Q: The target is an ABM domain-containing protein from Pseudomonadota, with this sequence: MAIGVVATLPVQEGKNEEFEAVFLELAAQVTANEPGCMFYTLNRSKSDPQVYKVLESYTDEDALKAHGQTEYFKAANVKLGPLLAGRPDIEYLDGVS

The starting minibinder is: SMFERKLEELEKEIIREIRAVRSGEELDRVVQSAAERLEEFSGHLIIFLNLVAAGGDLEEVIEDVRELARHAGVPEYIAESFIRILREIKKAR

Here is the predicted structure of the unmutated complex.
């Protein structure tokens, strides 16, 4: 069963470009290396430019777990942590299609 | 296991460093160093160290850690180790 994820990430004022650069490199690595990740996109909220939404879809729970274990994901989070303005909100979704 | 033992030793070292901190700038450096060393144990949980160091609500962060462990397959002993470290960061702040 597919697993969806919506991550909402508040970014510190003045850090948008750095955040995007780090995240887009991560997204490129996910796309290149994770066949179980069906899509992985970074989106900036139209109502609040400091808020980003990551839209993710995985073929199953094992694919989601594998994503979390990749070295580039771990390295990206070390860089991203200092750039956030607050706690991420992460919603897990059961795929119906 | 040897991985569990490595985490236990690292956790103790990190907690000692946190307890010795004397300023917010030193806390930030110690937390960043801790994040780099804890990287191999969970990529998902590293961000929470920075959040608590910056004044994030400890109990809300702890709930997020437990939720992530359930959904992202983080072993419970790793999640609990991070929680103990988060509590120490809160105390040092």
């Amino acid at each position: 069963m597919a697993i969806g994820v919506v991550a909402t990430l508040p970014v510190q004022e003045g850090k948008n470009e750095e955040f995007e650069a780090v995240f887009l490199e991560l997204a490129a690595q996910v796309t290149a290396n994770e066949p179980g990740c069906m899509f992985y996109t970074l989106n900036r909220s139209k109502s609040d430019p400091q808020v980003y939404k990551v839209l993710e879809s995985y073929t199953d729970e094992d694919a989601l777990k594998a994503h979390g274990q990749t070295e580039y994901f771990k390295a990206a989070n070390v860089k991203l942590g200092p750039l956030l303005a607050g706690r991420p909100d992460i919603e897990y979704l059961d795929g119906v299609s | 296991s040897m991985f569990e033992r490595k985490l236990e030793e690292l956790e103790k070292e990190i907690i000692r460093e946190i307890r010795a901190v004397r300023s917010g700038e030193e806390l930030d450096r110690v937390v960043q160093s801790a994040a780099e060393r804890l990287e191999e144990f969970s990529g998902h949980l590293i961000i929470f160290l920075n959040l608590v160091a910056a004044g994030g609500d400890l109990e809300e962060v702890i709930e997020d850690v437990r939720e992530l462990a359930r959904h992202a397959g983080v072993p419970e002993y790793i999640a609990e180790s991070f929680i103990r470290i988060l509590r120490e960061i809160k105390k040092a702040r």

A: Every structure and verdict on binding here comes from computation, not from experiment.

Q: What does the first step, E39->V/I47->N in the binder, do?

A: The modelled interface deteriorates, so the starting design remains the parent. There, E39 lies against the target's K74 and V78, and I47 against its N77, L84 and P88. The variant cannot be placed reliably. Polar asparagine may suit that largely nonpolar patch poorly, but the two replacements are not tested separately.

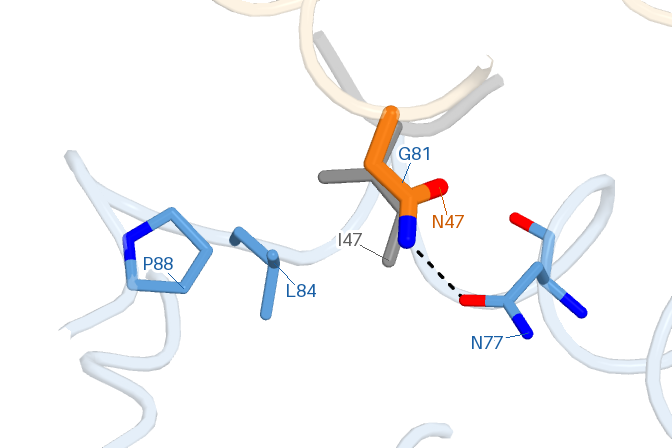
I47->N near target N77, G81, L84 and P88, with the old side chain gray, the new one orange and target residues blue. Each close-up shows one of several predicted models, with close polar atoms joined by dashes; a bond that most other predictions lack is treated as absent in the text.

Q: How does G43->E/G73->D fare?

A: It ranks lower and is dropped. Binder G43, in helix 3, makes a backbone hydrogen bond to target N77, while loop residue G73 grazes target K65. Glycine allows a close approach that larger, acidic side chains might obstruct, though the variant's placement is too uncertain to confirm this.

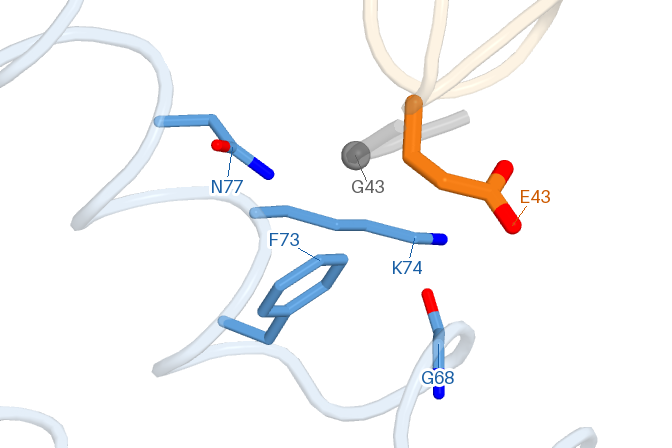
G43->E with target G68, F73, K74 and N77.

Q: What about I46->V alone?

A: This comes out ahead in the prediction and becomes the parent. Isoleucine at this helix 3 position rests on target V78, whereas valine meets both N77 and V78. Valine keeps the branched, hydrophobic character with one carbon fewer, which may let the helix sit more snugly.

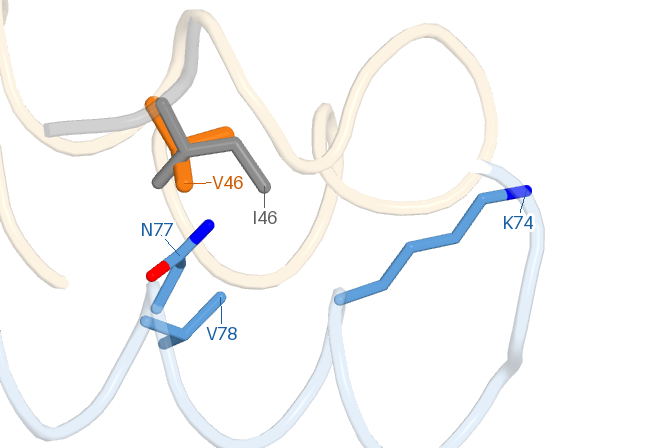
I46->V beside target K74, N77 and V78.

Q: And E60->D?

A: It is predicted to be harmless but no real gain, so the parent keeps E60. From helix 4, either acid lies against target R87 and forms a salt bridge with it. The pairing appears to tolerate a shorter side chain carrying the same charge.

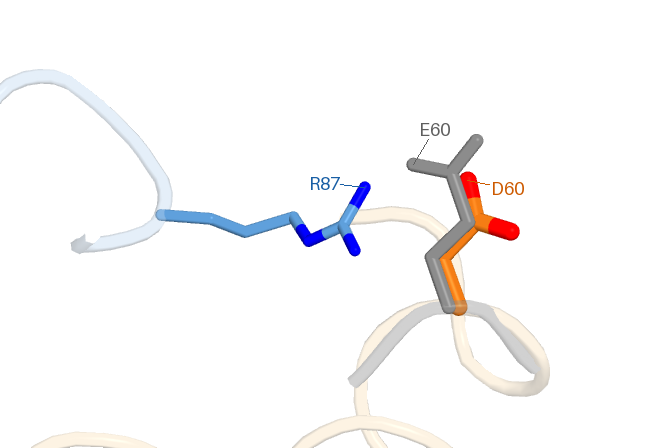
E60->D and target R87.

Q: What happens with I47->L/E60->L?

A: The pair is inferior by the score and is not kept. Binder residue 47 stays on target N77 but trades G81 for L80. Binder L60 still touches target R87, without the salt bridge. Elsewhere, binder H44 loses target G68 and binder L68 loses target I90. The missing charge, the altered packing or both could be responsible.

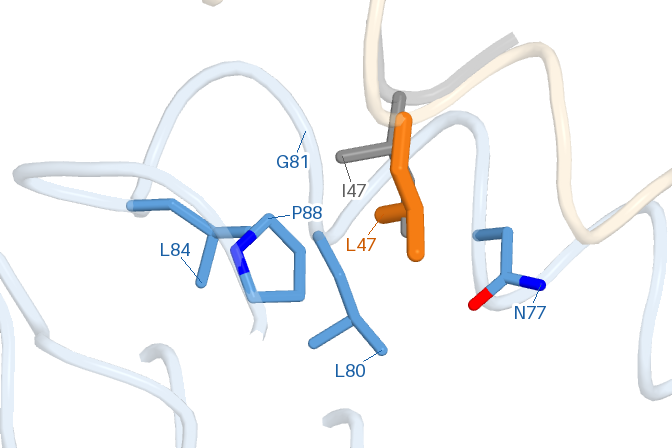
I47->L among target N77, L80, G81, L84 and P88.

Q: Where does E36->D/D64->I land?

A: Far behind the parent in the prediction, with no dependable bound arrangement. Binder E36 only brushes target V78, but binder D64 forms a salt bridge with target R87. Losing that charge pairing is the likelier cause, although this step does not isolate it.

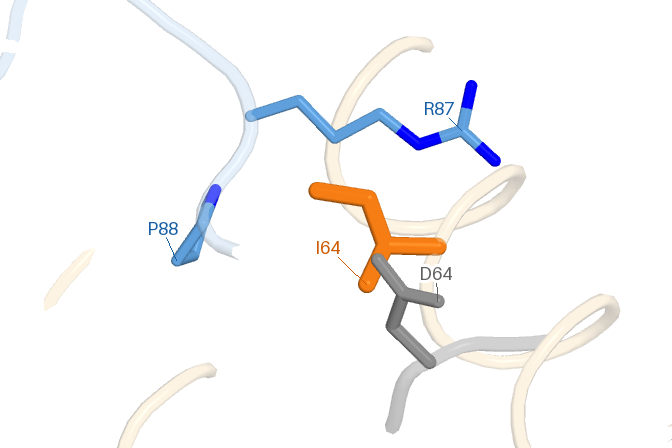
D64->I next to target R87 and P88.

Q: What does V46->Q do?

A: The modelled interface deteriorates sharply, and valine stays. In the parent it nestles against target N77 and V78. Glutamine is longer and polar, so it probably fits badly where a compact hydrophobic group serves well; its own contacts cannot be predicted with confidence.

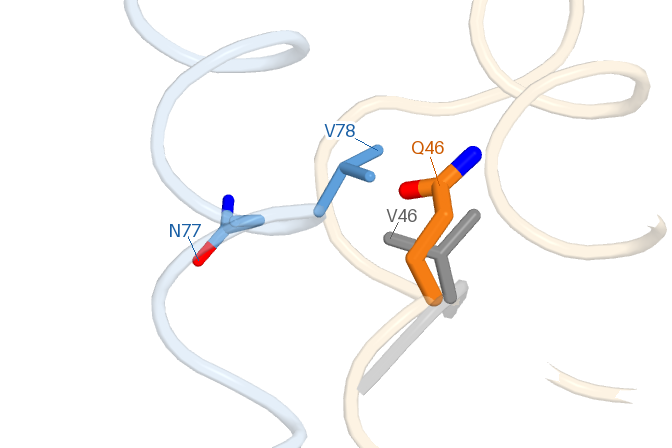
V46->Q with target N77 and V78.

Q: How does E39->Y/I47->Y compare?

A: It ranks far lower and is set aside. The parent's E39 contacts target K74 and V78, and its I47 contacts target N77 and G81. Bulky rings might crowd either site, but without a trustworthy model of the complex, neither tyrosine can be singled out.

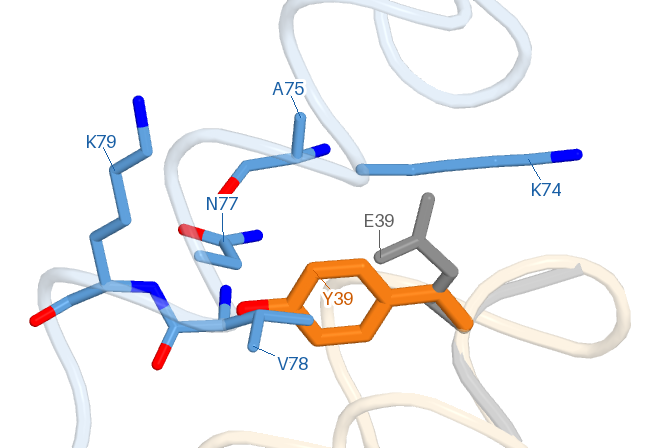
E39->Y, with the variant laid onto the parent's pose, near target K74, A75, N77, V78 and K79.

Q: What comes of H44->I/G73->Y?

A: This step is predicted to be harmful, so the parent stands. Binder H44 rests against target G68 and F73, whereas isoleucine only skims target N77 and I90. The binder's new Y73 reaches target L64, H67, F73 and Y92, and the binder shifts, bringing its F48 onto target P88 and its A72 onto target K65.

Binder E39 no longer sits near the like charge of target E71, but the hydrogen bonds from binder Q32 to the target's V78 backbone and from the binder's G43 backbone to target N77 disappear. The added packing apparently fails to repay these losses.

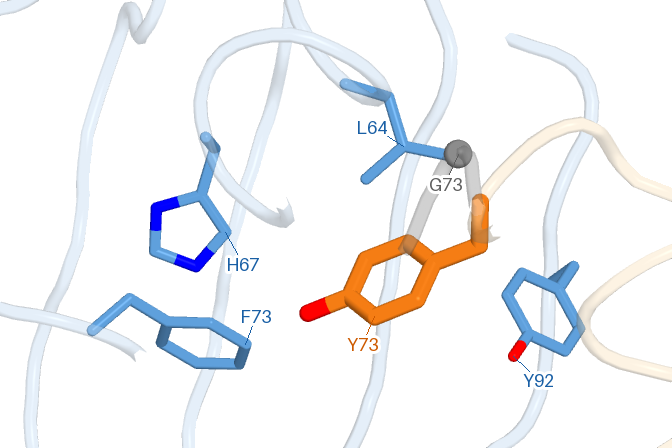
G73->Y, with the old binder laid onto the new pose, beside target L64, H67, F73 and Y92.

Q: And the single replacement N50->V?

A: It is far inferior by the score, so N50 remains. This helix 3 asparagine lies against target G81 and P82. Valine branches close to the backbone and lacks the polar amide, either of which might matter. The variant gives no reliable structure to decide between them.

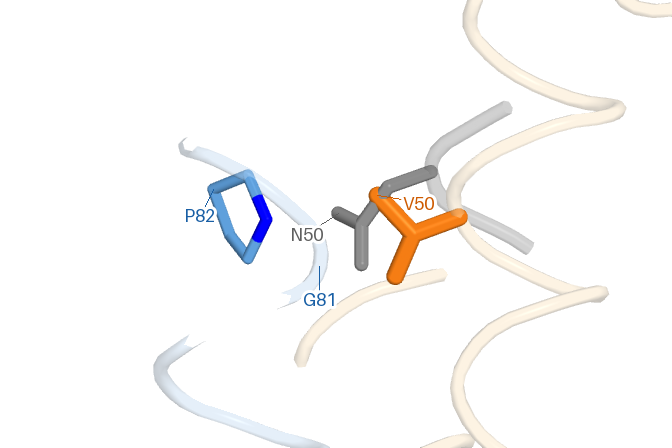
N50->V by target G81 and P82.

Q: What is the result of A54->Q/L68->V?

A: The modelled interface improves, and both replacements enter the parent. Binder A54 has no consistent partner, while glutamine lightly touches target Q12, G81, P82 and L84. Binder residue 68 goes from packing against target I90 to grazing I90 and Y92, and binder F48 gains contact with target P88. Longer reach at one site and less bulk at the other may help the helices settle, but the credit cannot be divided.

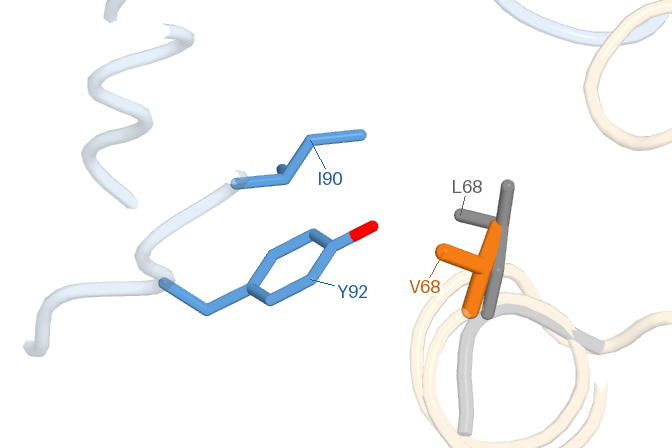
L68->V with target I90 and Y92.

Q: How about E40->Q/V68->R?

A: That comes out far behind in the prediction and is discarded. The backbone hydrogen bond from binder E40 to target K74 gives way to a glancing contact. Binder R68 lies on target I90, and target P88 gains binder I47 but loses binder F48. A charge against hydrophobic I90 could be costly, as could the lost bond.

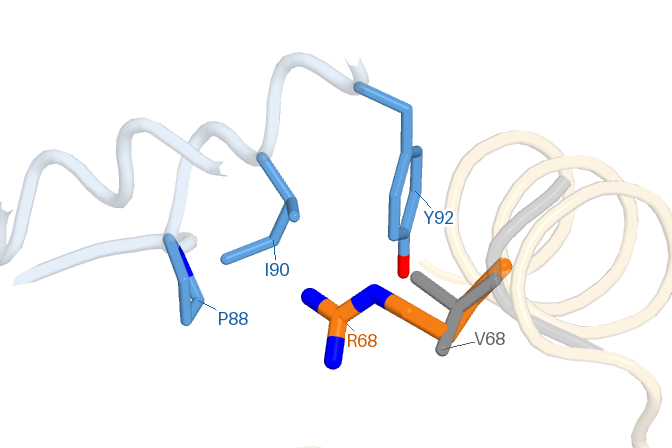
V68->R near target P88, I90 and Y92.

Q: What does E39->A give?

A: It ranks far higher and becomes the parent. The glutamate, in binder helix 2, touches target K74 and V78 but also sits near the negatively charged target E71. Alanine only brushes K74 and V78, and binder I47 picks up target P88. Relief of charge repulsion is a plausible reason. Valine and tyrosine also remove the charge, but their accompanying replacements at position 47 may mask any benefit.

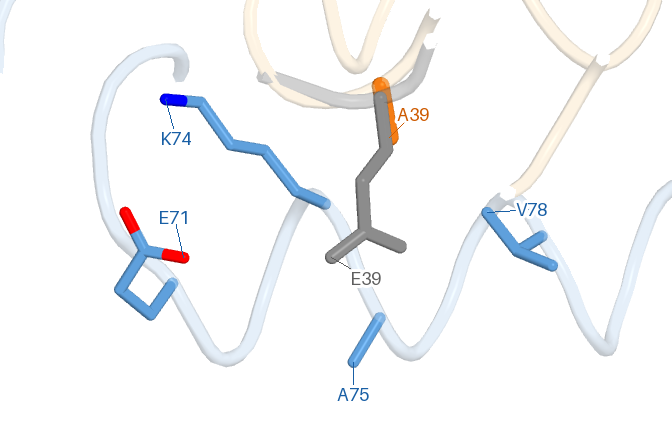
E39->A beside target E71, K74, A75 and V78.

Q: How does F48->Y/V61->I turn out?

A: It is superior by the score, and both are carried forward. Binder F48 rests on target P88, while tyrosine lightly meets P88 and I90. Binder residue 61 contacts target R87 either way. Binder I47 adds target L84, and the backbone hydrogen bond from binder G43 to target N77 is lost. These mixed changes do not clearly explain the gain.

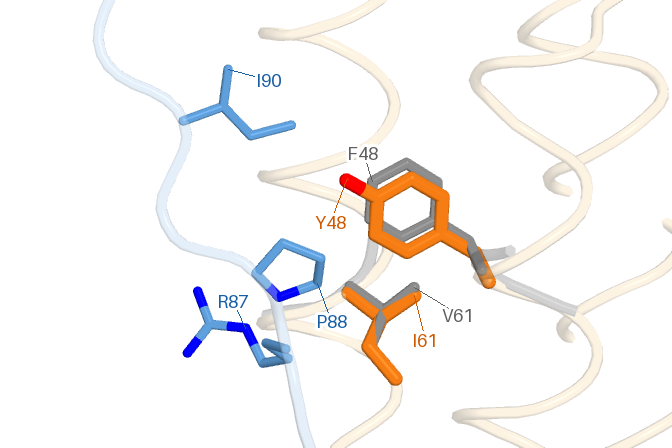
F48->Y/V61->I with target R87, P88 and I90.

Q: What follows from E36->H/I47->R?

A: It is predicted to be very harmful and is left out. Binder E36 is marginal, just reaching target V78, but binder I47 sits among target N77, G81, L84 and P88. A long, charged arginine seems ill suited to that mostly nonpolar site, though the variant docks too uncertainly to show it and histidine may contribute.

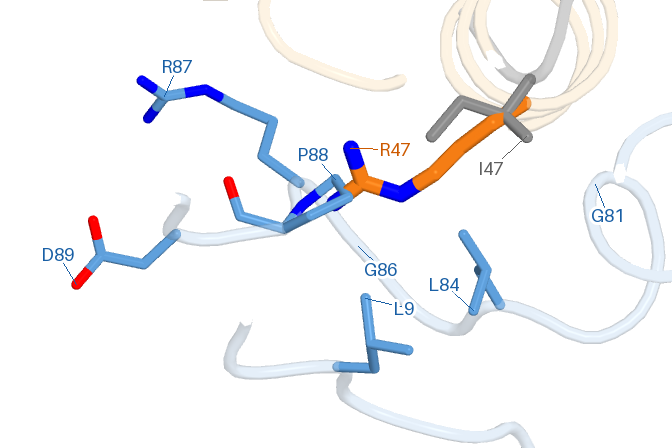
I47->R, with the variant laid onto the parent's pose, among target L9, G81, L84, G86, R87, P88 and D89.

Q: And E40->R/I47->W?

A: It ranks about level, so the parent is unchanged. Binder residue 40 loses its backbone hydrogen bond to target K74 and keeps only a faint contact. Tryptophan retains target N77, L84 and P88, gives up G81, and reaches L9 and L80. Binder G43 regains its bond to target N77 and binder V68 settles on target I90, while binder L51 leaves target R87. Gains and losses may cancel, but the site evidently can hold a large hydrophobic ring in this model.

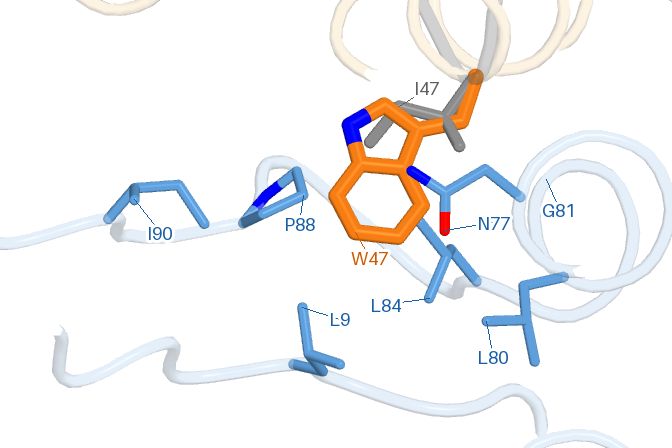
I47->W among target L9, N77, L80, G81, L84, P88 and I90.

Q: Which design ranks highest overall?

A: The one carrying E39->A/I46->V/F48->Y/A54->Q/V61->I/L68->V. It comes out far ahead of the start, with a confidently predicted interface. Its sequence is: SMFERKLEELEKEIIREIRAVRSGEELDRVVQSAAERLAEFSGHLVIYLNLVAQGGDLEEIIEDVREVARHAGVPEYIAESFIRILREIKKAR

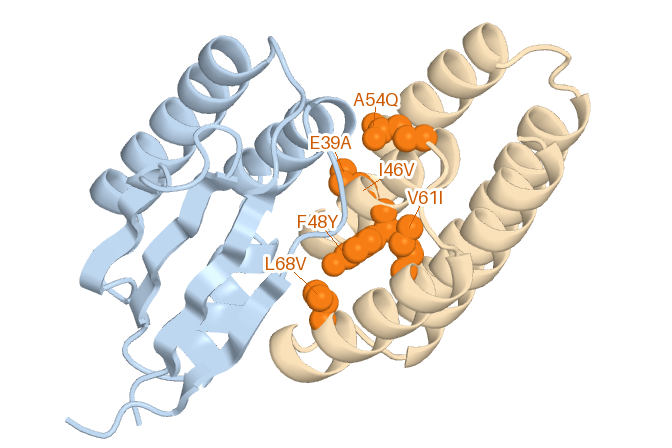
The whole final complex, with the target pale blue, the binder pale orange and side chains that differ from the start as orange spheres.

Q: What does this target want from a binder?

A: The predictions favor a closely fitting helix 3, with compact V46 on target N77 and V78, hydrophobic I47 among target N77, G81, L84 and P88, N50 on target G81 and P82, and L51 on target G86 and R87. Binder H44 covers target G68 and F73.

From helix 4, they favor acids at positions 60 and 64 to pair with target R87, with nonpolar I61 alongside and H71 on target Y92. In helix 2, Q32 bonds to the target's V78 backbone, the E40 backbone bonds to target K74, and position 39 does best small and uncharged near target E71. Binder Q54 with V68, and Y48 with I61, are supported only as pairs.

The predictions argue most directly against glutamate at binder position 39, glutamine at 46 and valine at 50. Less certainly, since the evidence comes from paired replacements, they disfavor removing the acids facing target R87, replacing binder G43, H44 or G73, placing arginine at 68, and putting asparagine, leucine, tyrosine or arginine at 47.